The starting design was a nanobody that sat against a metallopeptidase family protein from Planctomycetota, mainly by way of its CDR2. All structures and outcomes here were computed, and nothing was measured at the bench.

Target, possibly one domain of the protein: MSEQWSARMRERFDKIVESVLAELPKSIHALLEESPLIVEDFPSDDFMRSLDMDPQNEDLCGLHSGSAITERSVSASGELPETIQIFRRGILDAAGGWDATTDEDGEPMGGESAVEREIRITILHEIGHHFGLSEEDLDRLGYG

Starting nanobody: EVQLVESGGGLVQAGGSLRLSCVASGITLSGIEIAWYRQPPGNERDWVATIRKFSITYADSVKGRFTVSRDNAKNTLYLQMNSLEPEDTATYYCWDYDNKIWGQGTLVTVSS

Numbering runs sequentially along each chain and follows no antibody scheme. Binder Phe54 and Ile56 made backbone hydrogen bonds with the target strand spanning Leu37 to Val39, while binder residues 52 to 55 gathered around Glu18 on a target helix. From the framework, Lys63 formed a salt bridge with target Glu40. Each step was made on the current lead, initially this design.

Step 1 combined I51Y and T57Y in CDR2, where Ile51 grazed target Pro36 and Thr57 rested on target Val39. Predicted affinity was about the same, so neither was kept. Tyr51 settled against Pro36, and Tyr57 covered target Asp14, Glu18 and Val39, hydrogen bonding to Glu18. Binder Arg52 traded its salt bridge with Asp14 for one with Glu18, and two binder backbone bonds to Glu18 disappeared, so gains and losses may have cancelled.

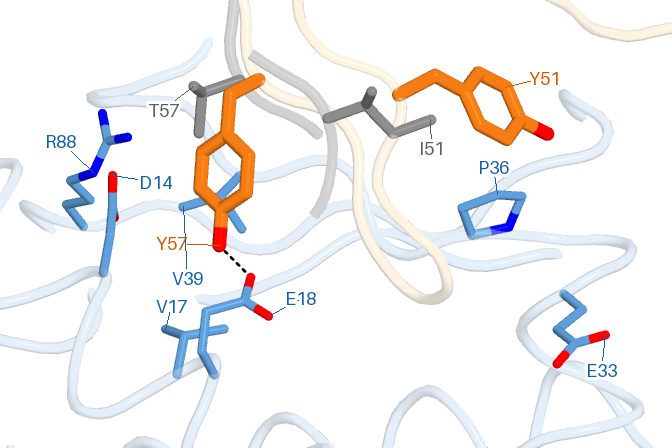
I51Y and T57Y near target Asp14, Glu18, Pro36 and Val39, with old side chains in gray, new ones in orange and target residues in blue. Each close-up shows one of several predicted models, with close polar atoms joined by dashes; some don't hold up in repeat predictions, and the text doesn't count them.

Step 2 tried R52K and S55Y in CDR2. Arg52 had salt bridges with target Glu11 and Asp14, and Ser55 hydrogen bonded to target Glu18. The variant scored below the current lead and was dropped. Lys52 paired with Glu18 instead, and Tyr55 spread over target Glu18, Leu21, Leu37 and Val39, but the loop's backbone bonds to Glu18 were lost. That disruption may explain the result, though either mutation could be responsible.

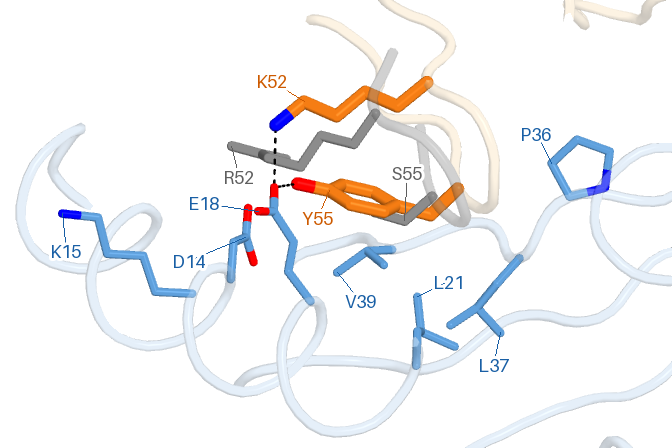
R52K and S55Y with target Asp14, Glu18, Leu21, Leu37 and Val39.

Step 3, I56W, changed a CDR2 residue that leaned on target Pro36 and bonded to the target strand through its backbone. Predicted affinity fell, and isoleucine stayed. Tryptophan preserved those contacts, but neighbouring Phe54 lost touch with target Leu32 and Glu33 and gave up its backbone bond to Leu37. The bulky ring probably shifted the loop.

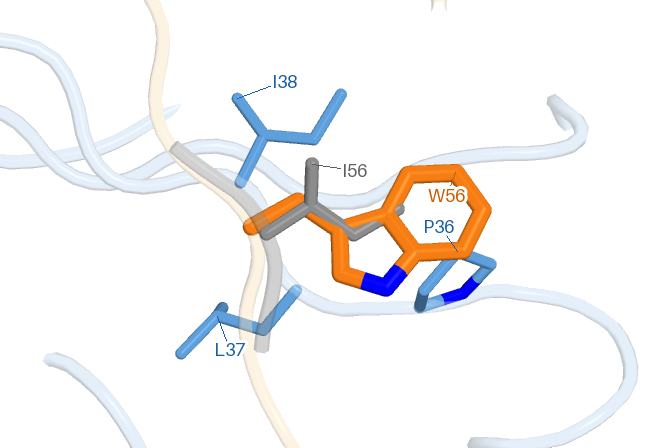
I56W beside target Pro36, Leu37 and Ile38.

Step 4 was S55T, at the serine that held target Glu18 through both backbone and side chain. This design was predicted to bind better and became the current lead. Threonine kept both bonds and added packing against Glu18 and target Val39, although binder Lys53 lost its backbone bond to Glu18. The extra methyl group seems to fill a small space while leaving the hydroxyl available.

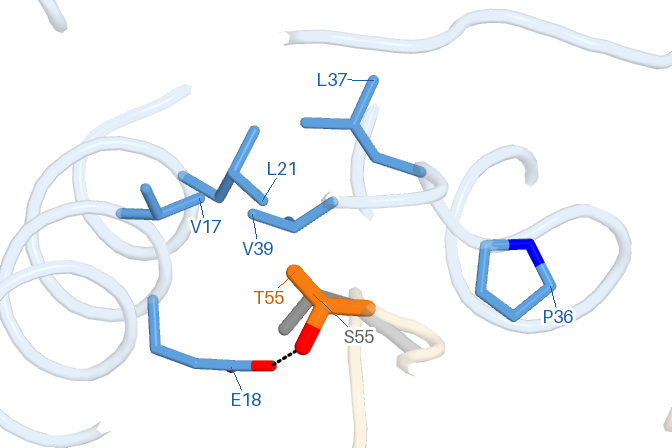
S55T among target Val17, Glu18, Leu21, Leu37 and Val39.

Step 5 introduced T57S. In the current lead, Thr57 only brushed target Asp14, Val39 and Arg88. Predicted affinity hardly moved, and the mutation was set aside. Serine hydrogen bonded to Asp14, Arg88 and the backbone of Val39, but such bonds may do little more than replace those made with water.

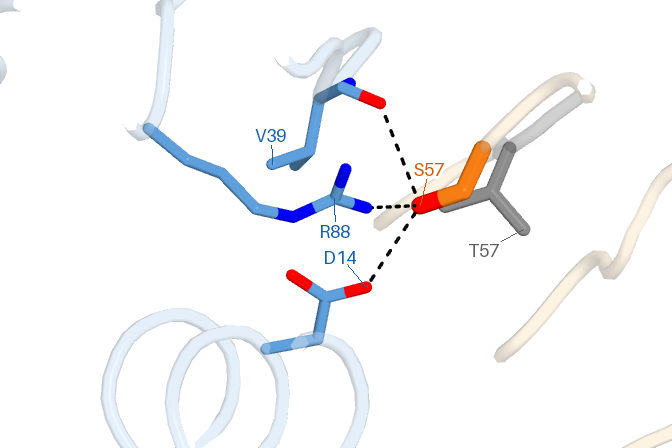
T57S with target Asp14, Val39 and Arg88.

Step 6 made F54I in CDR2, where the phenylalanine nestled among target Glu18, Leu21, Ala22, His29, Leu32 and Glu33. The variant scored far below the current lead and was discarded. It could not be placed reliably on the target, which suggests that a smaller, branched side chain cannot stand in for the broad aromatic ring as an anchor.

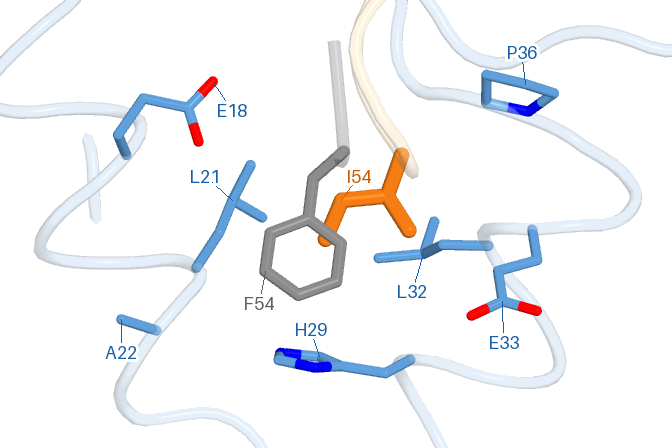
F54I with target Leu21, Ala22, His29, Leu32 and Glu33.

Step 7, I34L, altered a CDR1 residue with no consistent target contact. The result was roughly level with the current lead, which stayed in place. Leucine did not engage the target either. Elsewhere, binder Thr57 gained packing against target Val39, and framework Arg70 lost a bond to the backbone of target Glu33, apparently with little net effect.

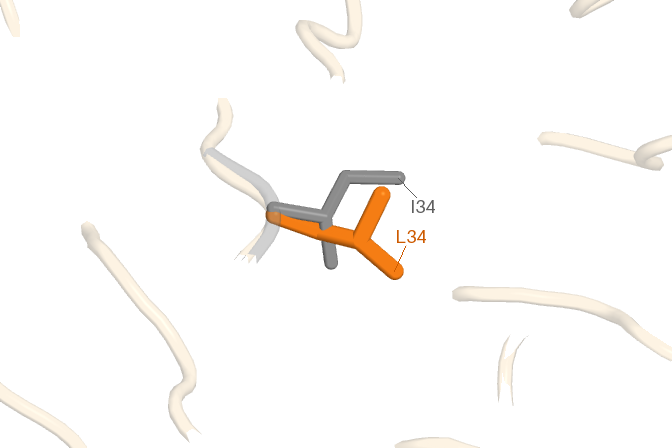
I34L, with no target residue near enough to be drawn.

Step 8 paired T55S with T57D. Thr55 engaged target Glu18 and Val39, while Thr57 lay lightly against target Asp14, Val39 and Arg88. Predicted affinity fell sharply, and the pair was rejected. No dependable binding arrangement emerged. Since the starting design had docked with Ser55, Asp57 is the likelier cause, perhaps through repulsion from Asp14.

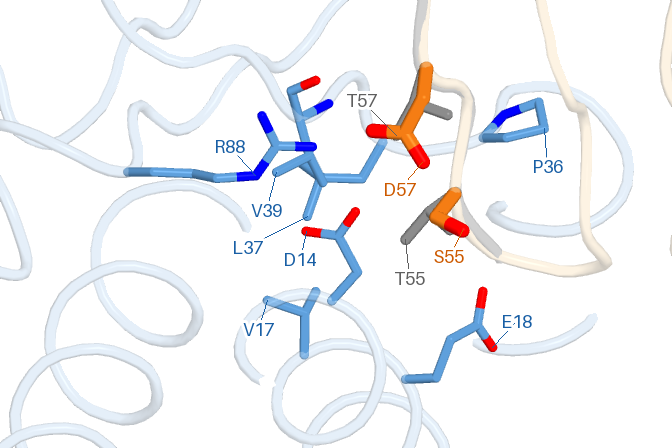
T55S and T57D laid onto the earlier design's pose, near target Asp14, Glu18, Val39 and Arg88.

Step 9 brought together L29V in CDR1 and T57S. Leu29 had no lasting contact with the target, and Thr57 had only its glancing ones. Predicted binding was essentially unchanged, and neither was carried forward. Ser57 again bonded to target Asp14, Val39 and Arg88, while Val29 stayed out of the interface and appeared to add nothing.

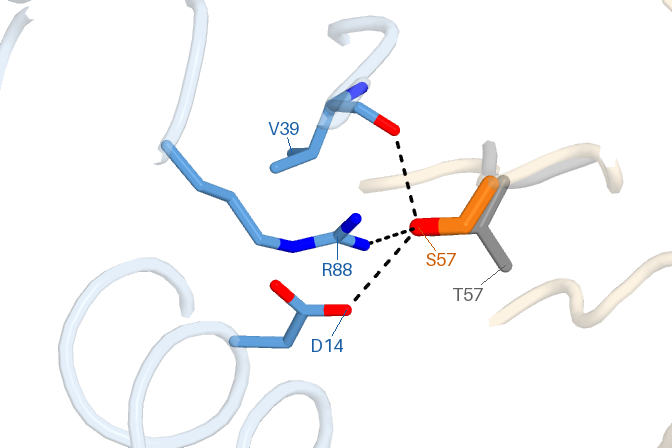
T57S, one of this step's mutations, beside target Asp14, Val39 and Arg88.

Step 10 tested S30R in CDR1 with R52G. Ser30 skimmed target Glu33, while Arg52 formed a salt bridge with target Asp14 and lay against Glu18. The variant was predicted to bind far worse and was not kept. Arg30 gained a salt bridge with target Glu33, but Gly52 scarcely reached Glu18, and binder Phe54 and Thr55 lost their backbone bonds to it. Flexible glycine may have loosened the loop, although its effect was not isolated.

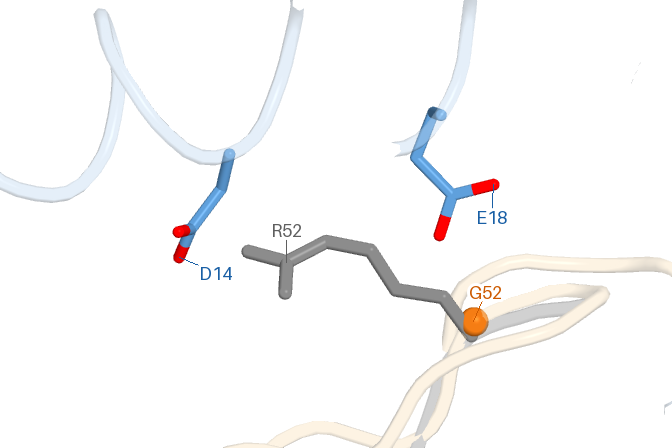
R52G with target Asp14 and Glu18.

Step 11 combined T55S and T57S, removing a methyl group from both Thr55, which pressed against target Glu18 and Val39, and the loosely engaged Thr57. Predicted affinity was lower, so the current lead stood. Ser55 kept its hydrogen bonds but lost the packing, and Ser57 bonded to target Asp14 and Arg88. As T57S alone had been neutral, the cost probably arose at position 55.

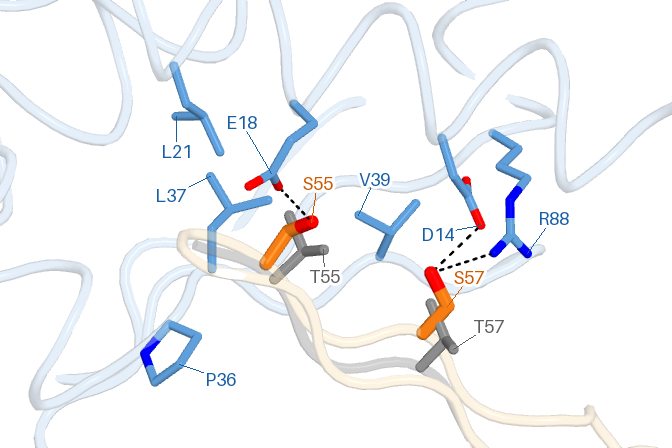
T55S and T57S near target Asp14, Glu18, Val39 and Arg88.

Step 12 joined E33D in CDR1 to T57S. In the current lead, the binder's Glu33 had no stable partner on the target, and Thr57 still only grazed Asp14, Val39 and Arg88. Predicted affinity rose, and this variant became the current lead. Asp33 formed a salt bridge with target Lys15, while Ser57 sat against Val39 and bonded to Arg88. Framework Trp47 also met target Arg10. The earlier neutral results with T57S point to Asp33, acting either alone or together with the serine.

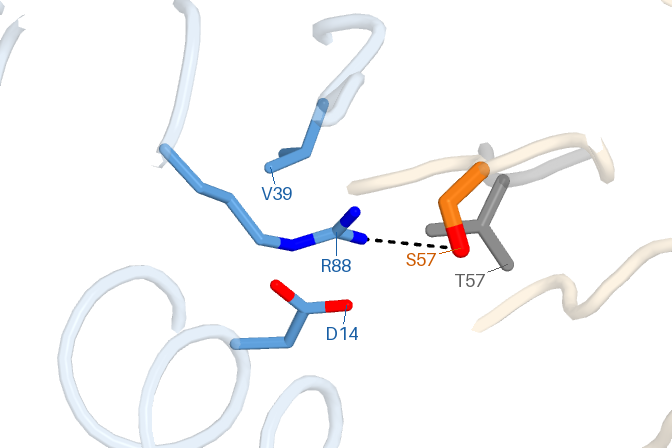
T57S, from this pair of mutations, with target Asp14, Val39 and Arg88.

Step 13, K53E, reversed the charge of a CDR2 lysine in faint contact with target Glu18 and Glu33. It scored below the current lead, and lysine was retained. The new carboxylate lay close to Glu18, and binder Phe54 lost its packing against target Glu33. Repulsion from this acidic surface is a plausible explanation.

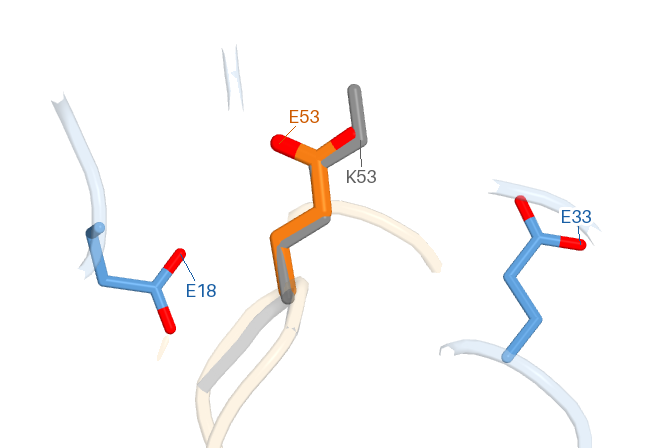
K53E with target Glu18 and Glu33.

Step 14 made R52N and S57K. Arg52 rested on target Glu18, close to Lys15, and Ser57 contacted target Val39 and Arg88. Predicted affinity was far lower, and both were dropped. The nanobody docked differently, with Asn52 making no regular contact and Lys57 forming a salt bridge with target Glu58. Losing the arginine, putting a positive charge beside Arg88, or both may have disfavored the earlier arrangement.

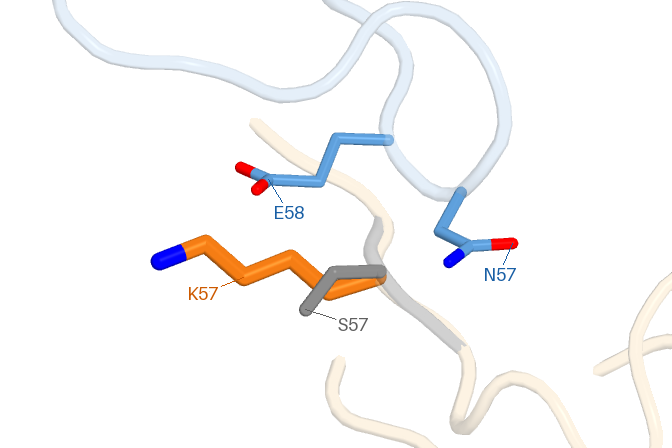
S57K near target Asn57 and Glu58, with the old binder laid onto the new pose.

Step 15 applied T55S alone, where Thr55 now bonded to target Glu18 and fitted against Leu37 and Val39. The serine version was predicted to bind worse, so threonine remained. The bonds to Glu18 survived, but the packing vanished, as did the bond from binder Ser57 to target Arg88. This mirrored step 4 and supports a role for the methyl group.

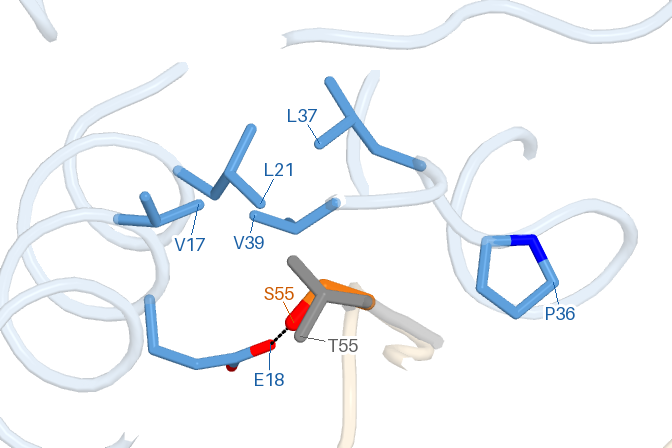
T55S among target Glu18, Leu21, Leu37 and Val39.

The best design overall came from step 12 and carried E33D, S55T and T57S. It scored far above the starting design, and its interface was predicted with confidence.

Final nanobody: EVQLVESGGGLVQAGGSLRLSCVASGITLSGIDIAWYRQPPGNERDWVATIRKFTISYADSVKGRFTVSRDNAKNTLYLQMNSLEPEDTATYYCWDYDNKIWGQGTLVTVSS

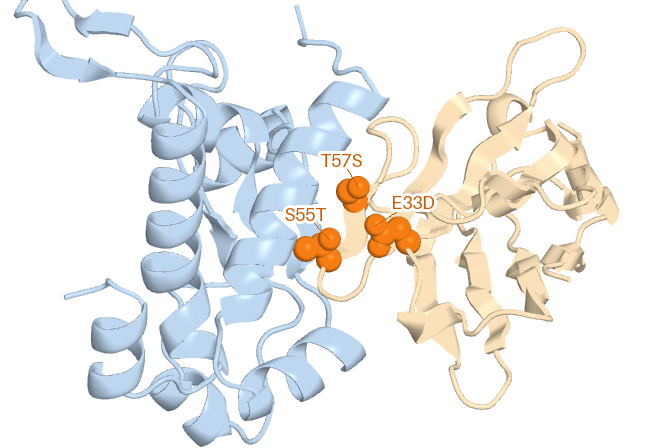
The whole final complex, with the target in pale blue, the binder in pale orange and the side chains that differ from the start as orange spheres.

For this target, the predictions favor a binder whose CDR2 pairs with the strand at target Leu37 and Val39 and keeps its backbone bonds to target Glu18. The core is an aromatic Phe54, a Thr55 that supplies both a hydroxyl and a methyl group, and a moderately sized Ile56. Arg52 appears worth keeping, although it was only ever replaced alongside another mutation, and lysine is preferred to glutamate at binder position 53. Position 57 tolerated neutral, hydroxyl-bearing side chains. Around this core, the favored design pairs binder Asp33 with target Lys15 and binder Lys63 with target Glu40.

The predictions argue against isoleucine at 54, serine at 55 and tryptophan at 56, and, less certainly because they came in pairs, against tyrosine at 55 or either charge at 57. Extra contacts did not raise predicted affinity when they came at the expense of Phe54's hold on the target.